Substitutions in a minibinder against a cyanobacterial NUDIX hydrolase

Target, a NUDIX hydrolase from Cyanophyceae (possibly a single domain): MPIQVAIAILCQDNQFLMQLRDNIPEIIYPGHWAFFGGHLELEEPPAAAVRRELAEEIGHVPSQLSLFKSYDDDHVIRHVFYAPLTVSIDALELNEGWDMGFFTLEDVHRGDRYSERAGKVCPLGALHQQILLDFWEHNRLLG

Starting binder: SPTLEPYEEAAEAFRKLNGSPEELIKKKASEFVHMSFDYLKYGNFSEKEKEEIKRIAKRIGKNLQ

Modelled complex:
Amino acid sequence: MPIQVAIAILCQDNQFLMQLRDNIPEIIYPGHWAFFGGHLELEEPPAAAVRRELAEEIGHVPSQLSLFKSYDDDHVIRHVFYAPLTVSIDALELNEGWDMGFFTLEDVHRGDRYSERAGKVCPLGALHQQILLDFWEHNRLLG
Amino acid sequence: SPTLEPYEEAAEAFRKLNGSPEELIKKKASEFVHMSFDYLKYGNFSEKEKEEIKRIAKRIGKNLQ
Repeated sequence: MPIQVAIAILCQDNQFLMQLRDNIPEIIYPGHWAFFGGHLELEEPPAAAVRRELAEEIGHVPSQLSLFKSYDDDHVIRHVFYAPLTVSIDALELNEGWDMGFFTLEDVHRGDRYSERAGKVCPLGALHQQILLDFWEHNRLLG
Repeated sequence: SPTLEPYEEAAEAFRKLNGSPEELIKKKASEFVHMSFDYLKYGNFSEKEKEEIKRIAKRIGKNLQ
């Protein structure tokens, strides 16, 4: 069975809240912008996992979380959820990651964003960029 | 002309057999996360030790997102 992960698209004012991954040697793409989330625990439903990860990583769980799409890879299944973020970023606690920040659609297309905590422009992970573009196109077509 | 061609051919063959470095890291991360489930289920660790196993697995599992 492939490992399963649950990740979240957090939407506010037509922008997407992203996490800047820690700049550490144990992970690929250190210092890249990515979704909040993590792998499922044993026998854990995907929706429960994304809620648990959001509580751990930003201290806040949106009341509405909806499955957008599951992406299947040889080694992993990615369950992508989305939710409106109804609180200010100032109400969030960044408990994991180097920084967090909102991406506009322009930022998503460009594939990077400045991070105040890193003091530099940091890239958006290519897979997560494509997931955001897929999500935007899906919602635009459906209204 | 003499080139690094045989070296490049060996490197290409390695990539075809093993995938990109990213794919290798994802494979190893997947194996580690699976191993962590066995530790949590069968390993008879204290609650503090189980939390540490989960923390490490979460960190390594970030390579799968």

Every structure and binding effect described here was computed rather than measured.

Mutant 1. In the model, p.Asn63Glu appeared to leave the binder far better at binding the target. In helix 3, Asn63 had hydrogen-bonded to the backbone of target Glu26 and Ile28. Glutamate kept the Ile28 bond, still lay against target Ile27 and Ile28, and added a salt bridge to target Arg21. That charge pairing probably explained the gain, and this mutant became the parent sequence.

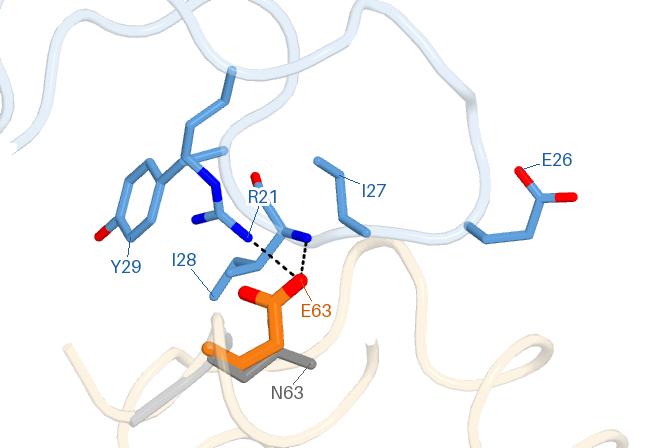
The p.Asn63Glu site, with the old side chain gray, the new one orange, and target residues, including Arg21, Ile27 and Ile28, blue. In every panel, a dashed line is a polar contact in that particular model; the discussion ignores those that don't recur across predictions.

Mutant 2. With p.Phe14Asn + p.Arg15Asn + p.Lys27Tyr + p.Glu63Trp, predicted binding went down. Trp63 still rested against target Ile27 and Ile28 but made neither the salt bridge nor the backbone hydrogen bond. That loss was a plausible cause, since contacts at the other substituted positions changed little, although none was tested alone here.

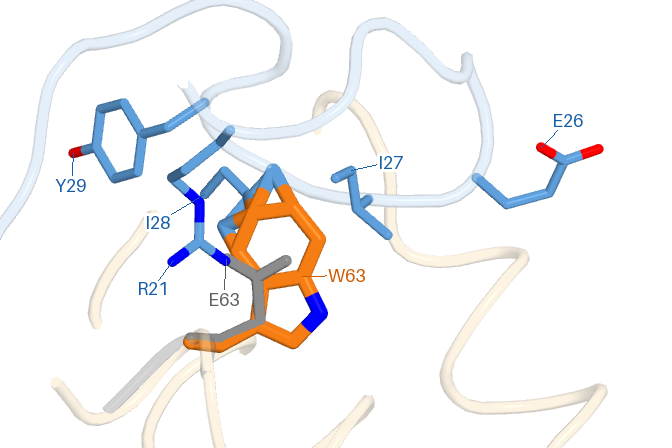
The p.Glu63Trp site with target Arg21, Ile27 and Ile28.

Mutant 3. Given p.Gln65Ile, the binder was expected to fall far short of the parent sequence. Its C-terminal glutamine had hydrogen-bonded to the backbone of target Phe35. Isoleucine could not, though it added packing against target Val5 and Gly38. Binder Lys58 also lost its salt bridge to target Glu57, while binder Lys62 gained one to Glu53. These mixed changes did not clearly explain so large a drop.

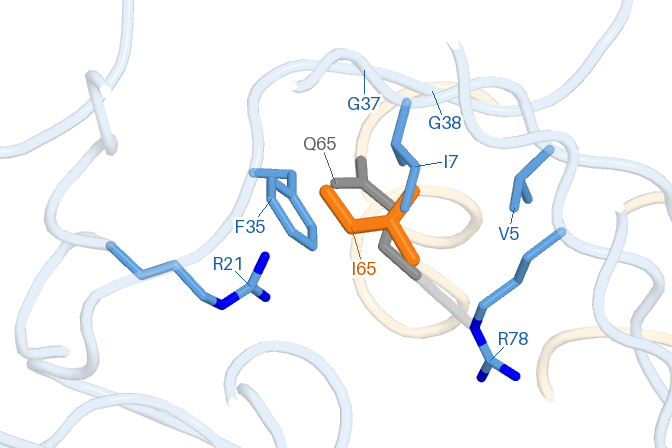
The p.Gln65Ile site with target Val5, Ile7, Phe35 and Gly38.

Mutant 4. What p.Lys26Asp + p.Lys41Arg + p.Lys58Leu + p.Gln65Phe did to predicted binding was reduce it sharply. The model found no reliable placement, so only the old contacts could be read. Binder Lys26 had paired with target Asp73, and binder Lys58 with target Glu53, Glu56, Glu57 and Glu96. Neither aspartate nor leucine could supply that positive charge.

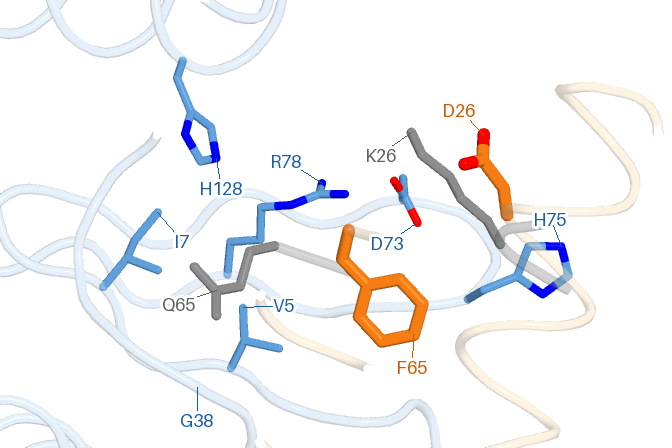
The p.Gln65Phe and p.Lys26Asp sites, overlaid on the earlier design's pose, with target Val5, Ile7, Asp73 and Arg78.

Mutant 5. As I read the prediction, p.Glu63Leu was a loss for binding. Leucine preserved the packing against target Ile27 and Ile28 but gave up the Arg21 salt bridge and the Ile28 hydrogen bond. This single change suggested that, in this parent sequence, glutamate's polar end offered something hydrophobic contact could not replace.

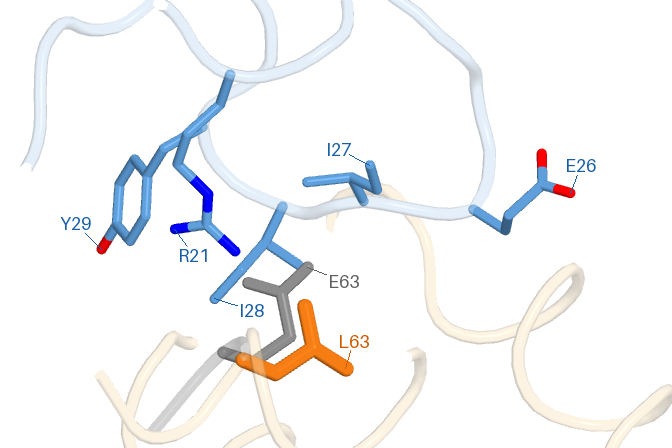
The p.Glu63Leu site with target Arg21, Ile27 and Ile28.

Mutant 6. Modelled affinity after p.Lys26Ala + p.Lys27Tyr + p.Ser30Lys + p.Val33Leu stood far below that of the parent sequence, and the complex was too uncertain to inspect. All these positions lay in helix 2. Ser30 had grazed target Ile3 and His75, and Val33 had sat against target Ile3 and His39. Larger side chains may have crowded that surface, while Ala26 could not pair with target Asp73.

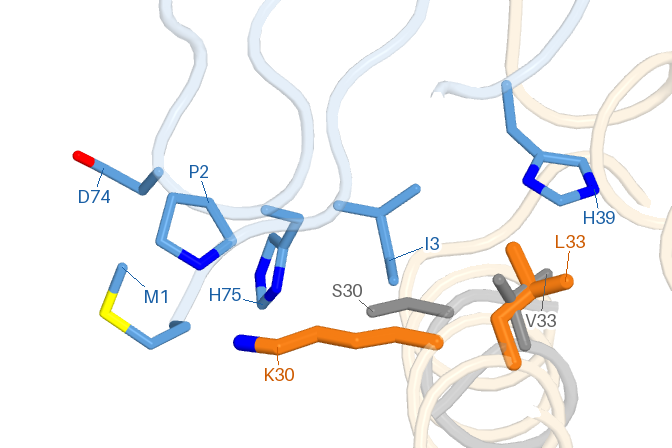
The p.Val33Leu and p.Ser30Lys sites with target Ile3, His39 and His75.

Mutant 7. In the model, p.Arg15Lys + p.Gly61His + p.Lys62Ser + p.Gln65Tyr appeared to leave the binder much worse at binding, with no dependable docking. Binder Lys62 had formed salt bridges with target Glu57 and Glu96, which serine could not do. Histidine also added bulk where Gly61 had brushed target His39. Either might have mattered, but the effects could not be separated.

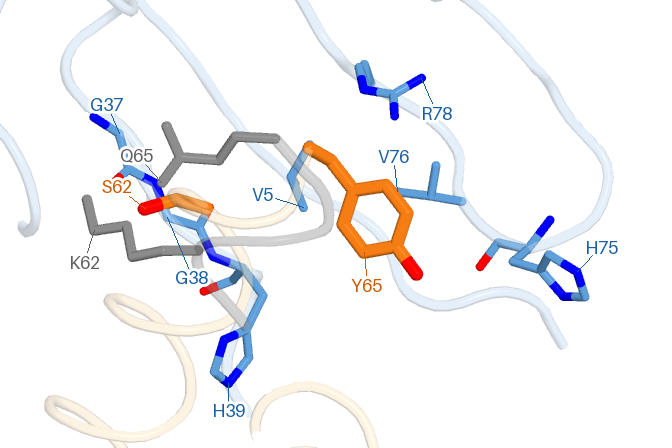
The p.Gln65Tyr and p.Lys62Ser sites, overlaid on the earlier design's pose, with target Val5, Gly37 and Gly38.

Mutant 8. With p.Lys58Met, computed binding went down steeply, and the binder no longer had a well-defined position. Methionine is roughly as long as lysine but uncharged. I inferred that the cluster of target Glu53, Glu56, Glu57 and Glu96 needed the positive charge, which also fitted the leucine in mutant 4.

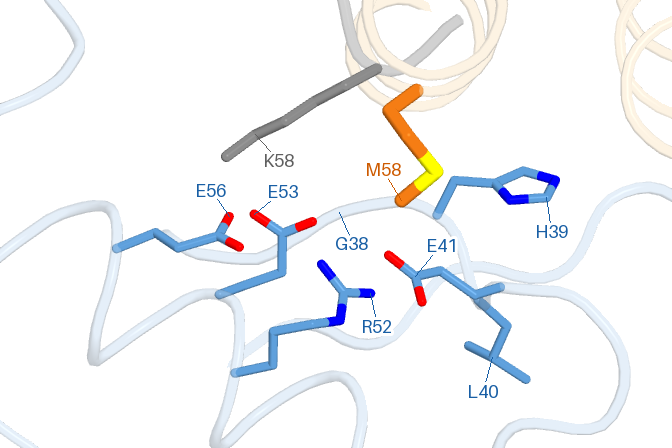
The p.Lys58Met site with target His39, Glu53 and Glu56.

Mutant 9. Given p.Ile25Ala + p.Lys27Tyr + p.Phe37Arg + p.Glu63Met, the binder was expected to fall well short of the parent sequence, and no trustworthy complex emerged. In helix 2, Ile25 had touched target Ile28, and Phe37 had covered target Ile3, His39, Glu41 and Leu42. Shrinking one and charging the other probably weakened hydrophobic packing, while Met63 could not form a salt bridge.

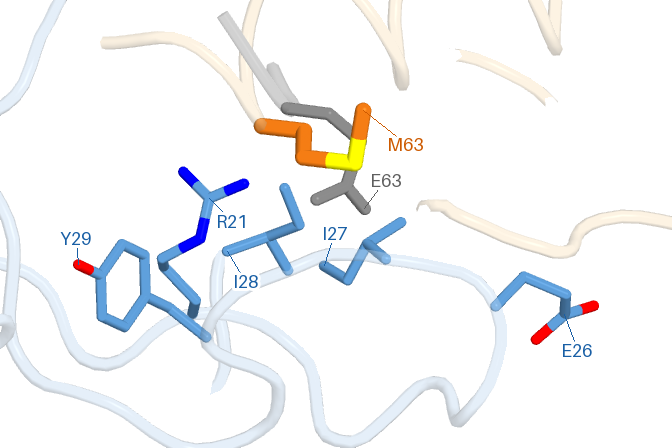
The p.Glu63Met site with target Arg21, Ile27 and Ile28.

Mutant 10. What p.Glu22Val + p.Ala57Ser + p.Lys62Tyr + p.Gln65Glu did to predicted binding was cut it severely, leaving the placement unresolved. Valine removed the group through which binder Glu22 had hydrogen-bonded to target Tyr29. Losing Lys62 and introducing Glu65 also made the binder's C-terminal end more negative, which plausibly suited the target's glutamate cluster poorly.

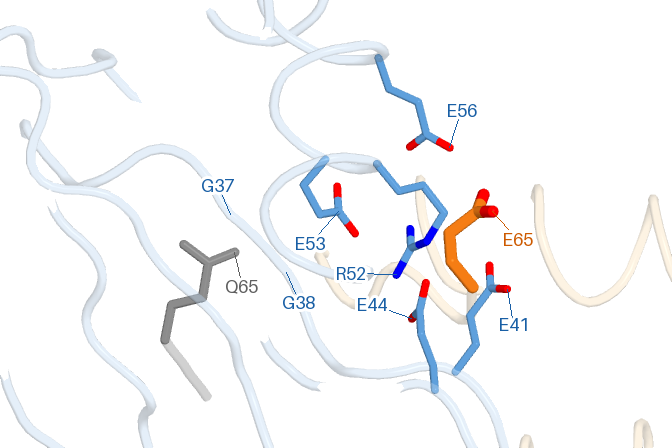
The p.Gln65Glu site, overlaid on the earlier design's pose, with target Glu41, Glu53 and Glu56.

Mutant 11. To my eye, p.Asn18Gln + p.Lys26Ile + p.Glu63Ala + p.Gln65Ile was a predicted gain for binding. The longer Gln18, in a binder loop, reached the backbone of target Ile27 and Tyr29 with hydrogen bonds. Ile26 gave up the salt bridge to target Asp73 but also removed a positive charge near target Arg78, and binder Ser30 gained a hydrogen bond to the target His75 backbone. Ala63 lost the Arg21 salt bridge, while Ile65 lay against target Val5, Ile7, Phe35, Gly37 and Gly38. Since Ile65 alone had been unfavorable, the other substitutions apparently offset it or changed its setting. All four entered the parent sequence.

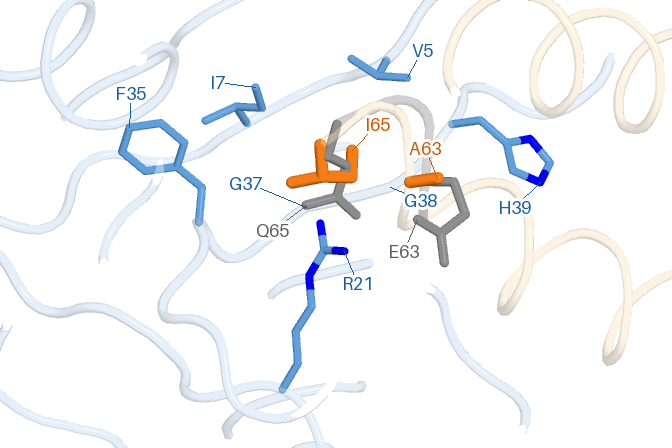
The p.Gln65Ile and p.Glu63Ala sites with target Val5, Ile7, Arg21 and Phe35.

Mutant 12. Predicted affinity after p.Lys27Tyr stood about level with that of the parent sequence, which was retained. Tyrosine leaned on target His75 just as lysine had, and binder Ser30 traded its hydrogen bond for contact with target Ile3. Tyr27 therefore seemed an unlikely culprit in mutants 2, 6 and 9.

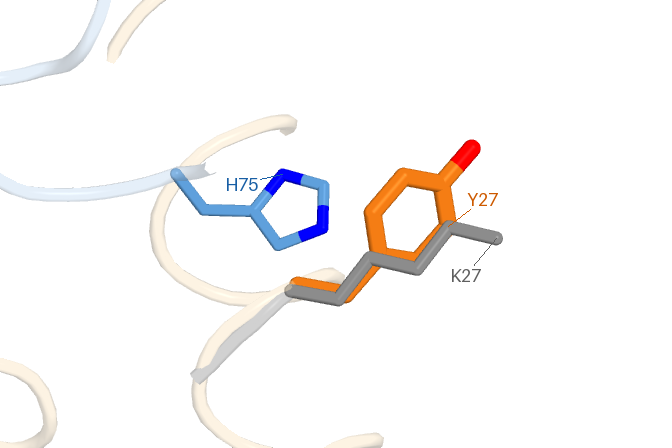
The p.Lys27Tyr site with target His75.

Mutant 13. In the model, p.Lys27Glu + p.Glu51Lys + p.Ala63Asn + p.Ile65Tyr appeared to leave the binder better at binding. Asn63 restored hydrogen bonds to the backbone of target Glu26 and Ile28. Tyr65 kept most of isoleucine's packing and added hydrogen bonds to target Gly37 and, through its own backbone, Arg21. Glu27 still touched target His75, and Lys51 made no consistent contact. The added bonds were a likely explanation, although binder Gln18 lost one to target Ile27 and no substitution was isolated. This mutant became the parent sequence.

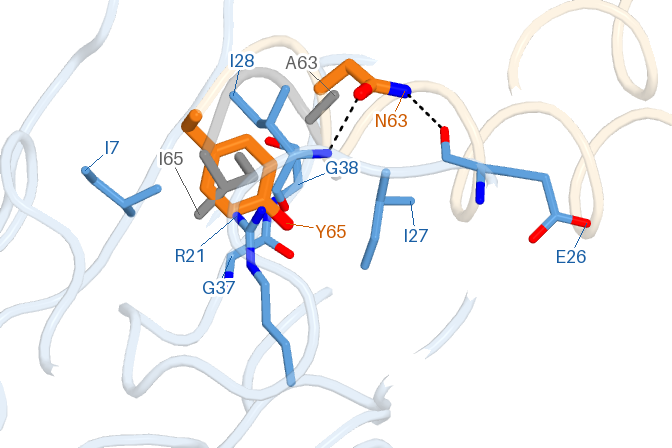
The p.Ile65Tyr and p.Ala63Asn sites with target Ile7, Arg21, Glu26, Ile28 and Gly37.

Mutant 14. With p.Glu27Trp, computed binding essentially stayed put, and the parent sequence was kept. Tryptophan met target His75 as glutamate had, suggesting that this contact depended little on charge or bulk.

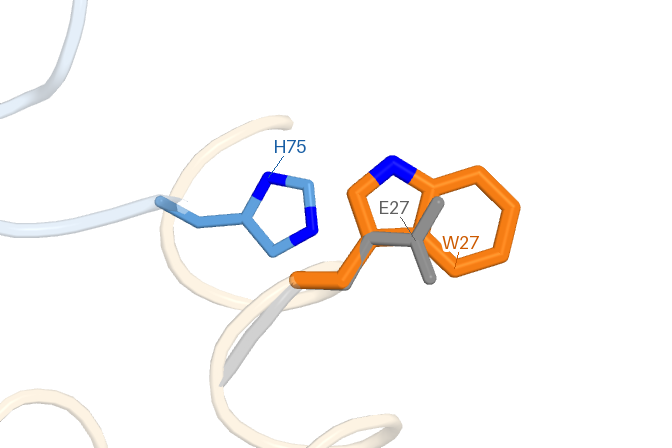
The p.Glu27Trp site with target His75.

Mutant 15. Given p.Phe14Tyr + p.Arg15Leu + p.Lys54Arg + p.Asn63Asp, the binder was expected to trail the parent sequence badly. In helix 1, Leu15 lost arginine's salt bridge to target Glu26, and Tyr14 shifted from Glu26 to target Ile28. Arg54 found no lasting partner. Asp63 lost both of asparagine's backbone hydrogen bonds and, unlike Glu63 earlier, did not pair with target Arg21. Polar anchoring to this target loop had probably suffered.

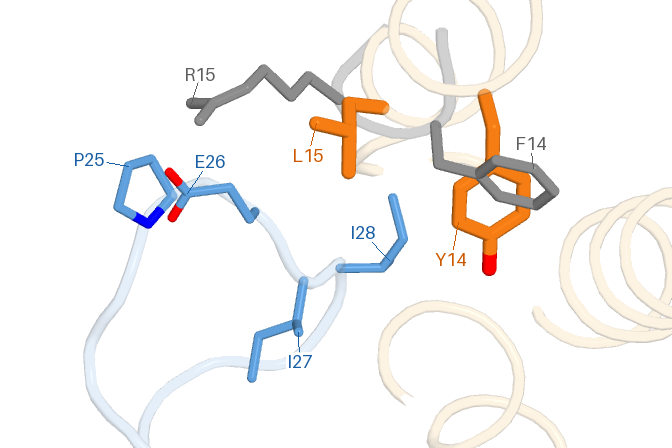
The p.Arg15Leu and p.Phe14Tyr sites with target Pro25, Glu26, Ile27 and Ile28.

Mutant 16. What p.Glu27Asp + p.Lys54Asn + p.Lys62Leu + p.Asn63Gln did to predicted binding was lower it greatly, with no convincing bound arrangement. Leu62 could not keep lysine's salt bridge to target Glu96, and the longer Gln63 may have been misplaced for asparagine's hydrogen bonds. Neither was tested separately.

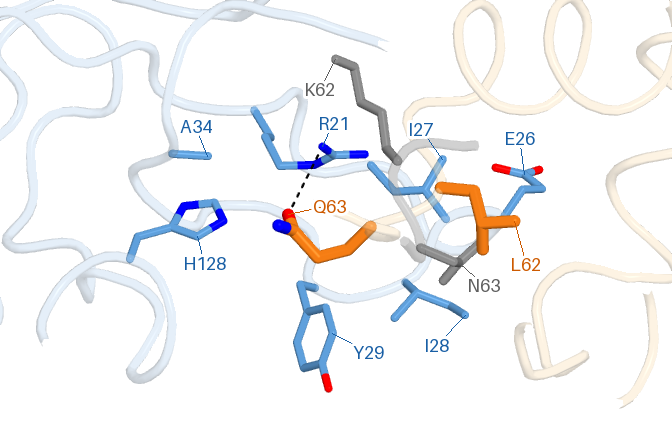
The p.Lys62Leu and p.Asn63Gln sites with target Arg21, Glu26, Ile27 and Ile28.

The best design was mutant 13, which had a confidently modelled interface and was predicted to bind far better than the start. It carried p.Asn18Gln + p.Lys26Ile + p.Lys27Glu + p.Glu51Lys + p.Gln65Tyr, with position 63 back at asparagine.

Final binder: SPTLEPYEEAAEAFRKLQGSPEELIIEKASEFVHMSFDYLKYGNFSEKEKKEIKRIAKRIGKNLY

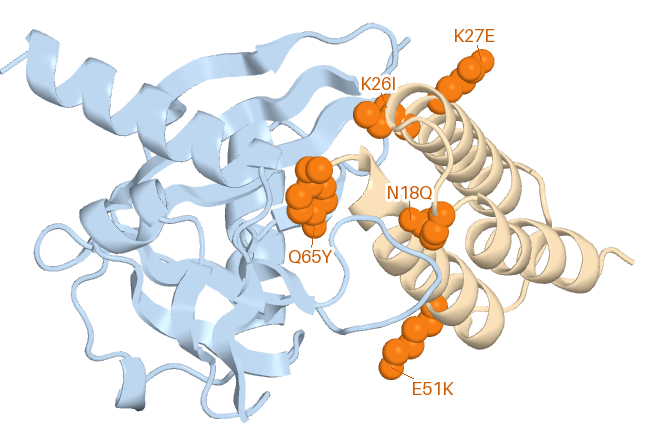
The final complex, with the target pale blue, the binder pale orange, and side chains that differ from the start as orange spheres.

Against this target, the predictions favored positive charge facing the glutamate cluster. The evidence was clearest for binder Lys58, since Lys62 was only ever replaced alongside other residues. Binder position 63 did best with glutamate pairing with target Arg21 or asparagine bonding to the target loop backbone, though alanine was tolerated in one combination. Position 65 depended on context, with the best design using tyrosine for both packing and hydrogen bonding. Less directly, the predictions favored binder Arg15 and Gln18 at the loop around target Glu26, and hydrophobic Ile25, Ile26, Val33, Phe37 and Leu64 against the target's nonpolar surfaces. Binder position 27 was permissive. The changes to avoid appeared to be neutralizing Lys58 or Lys62, putting a large hydrophobic residue at 63 and, more tentatively, enlarging Ser30 and Val33.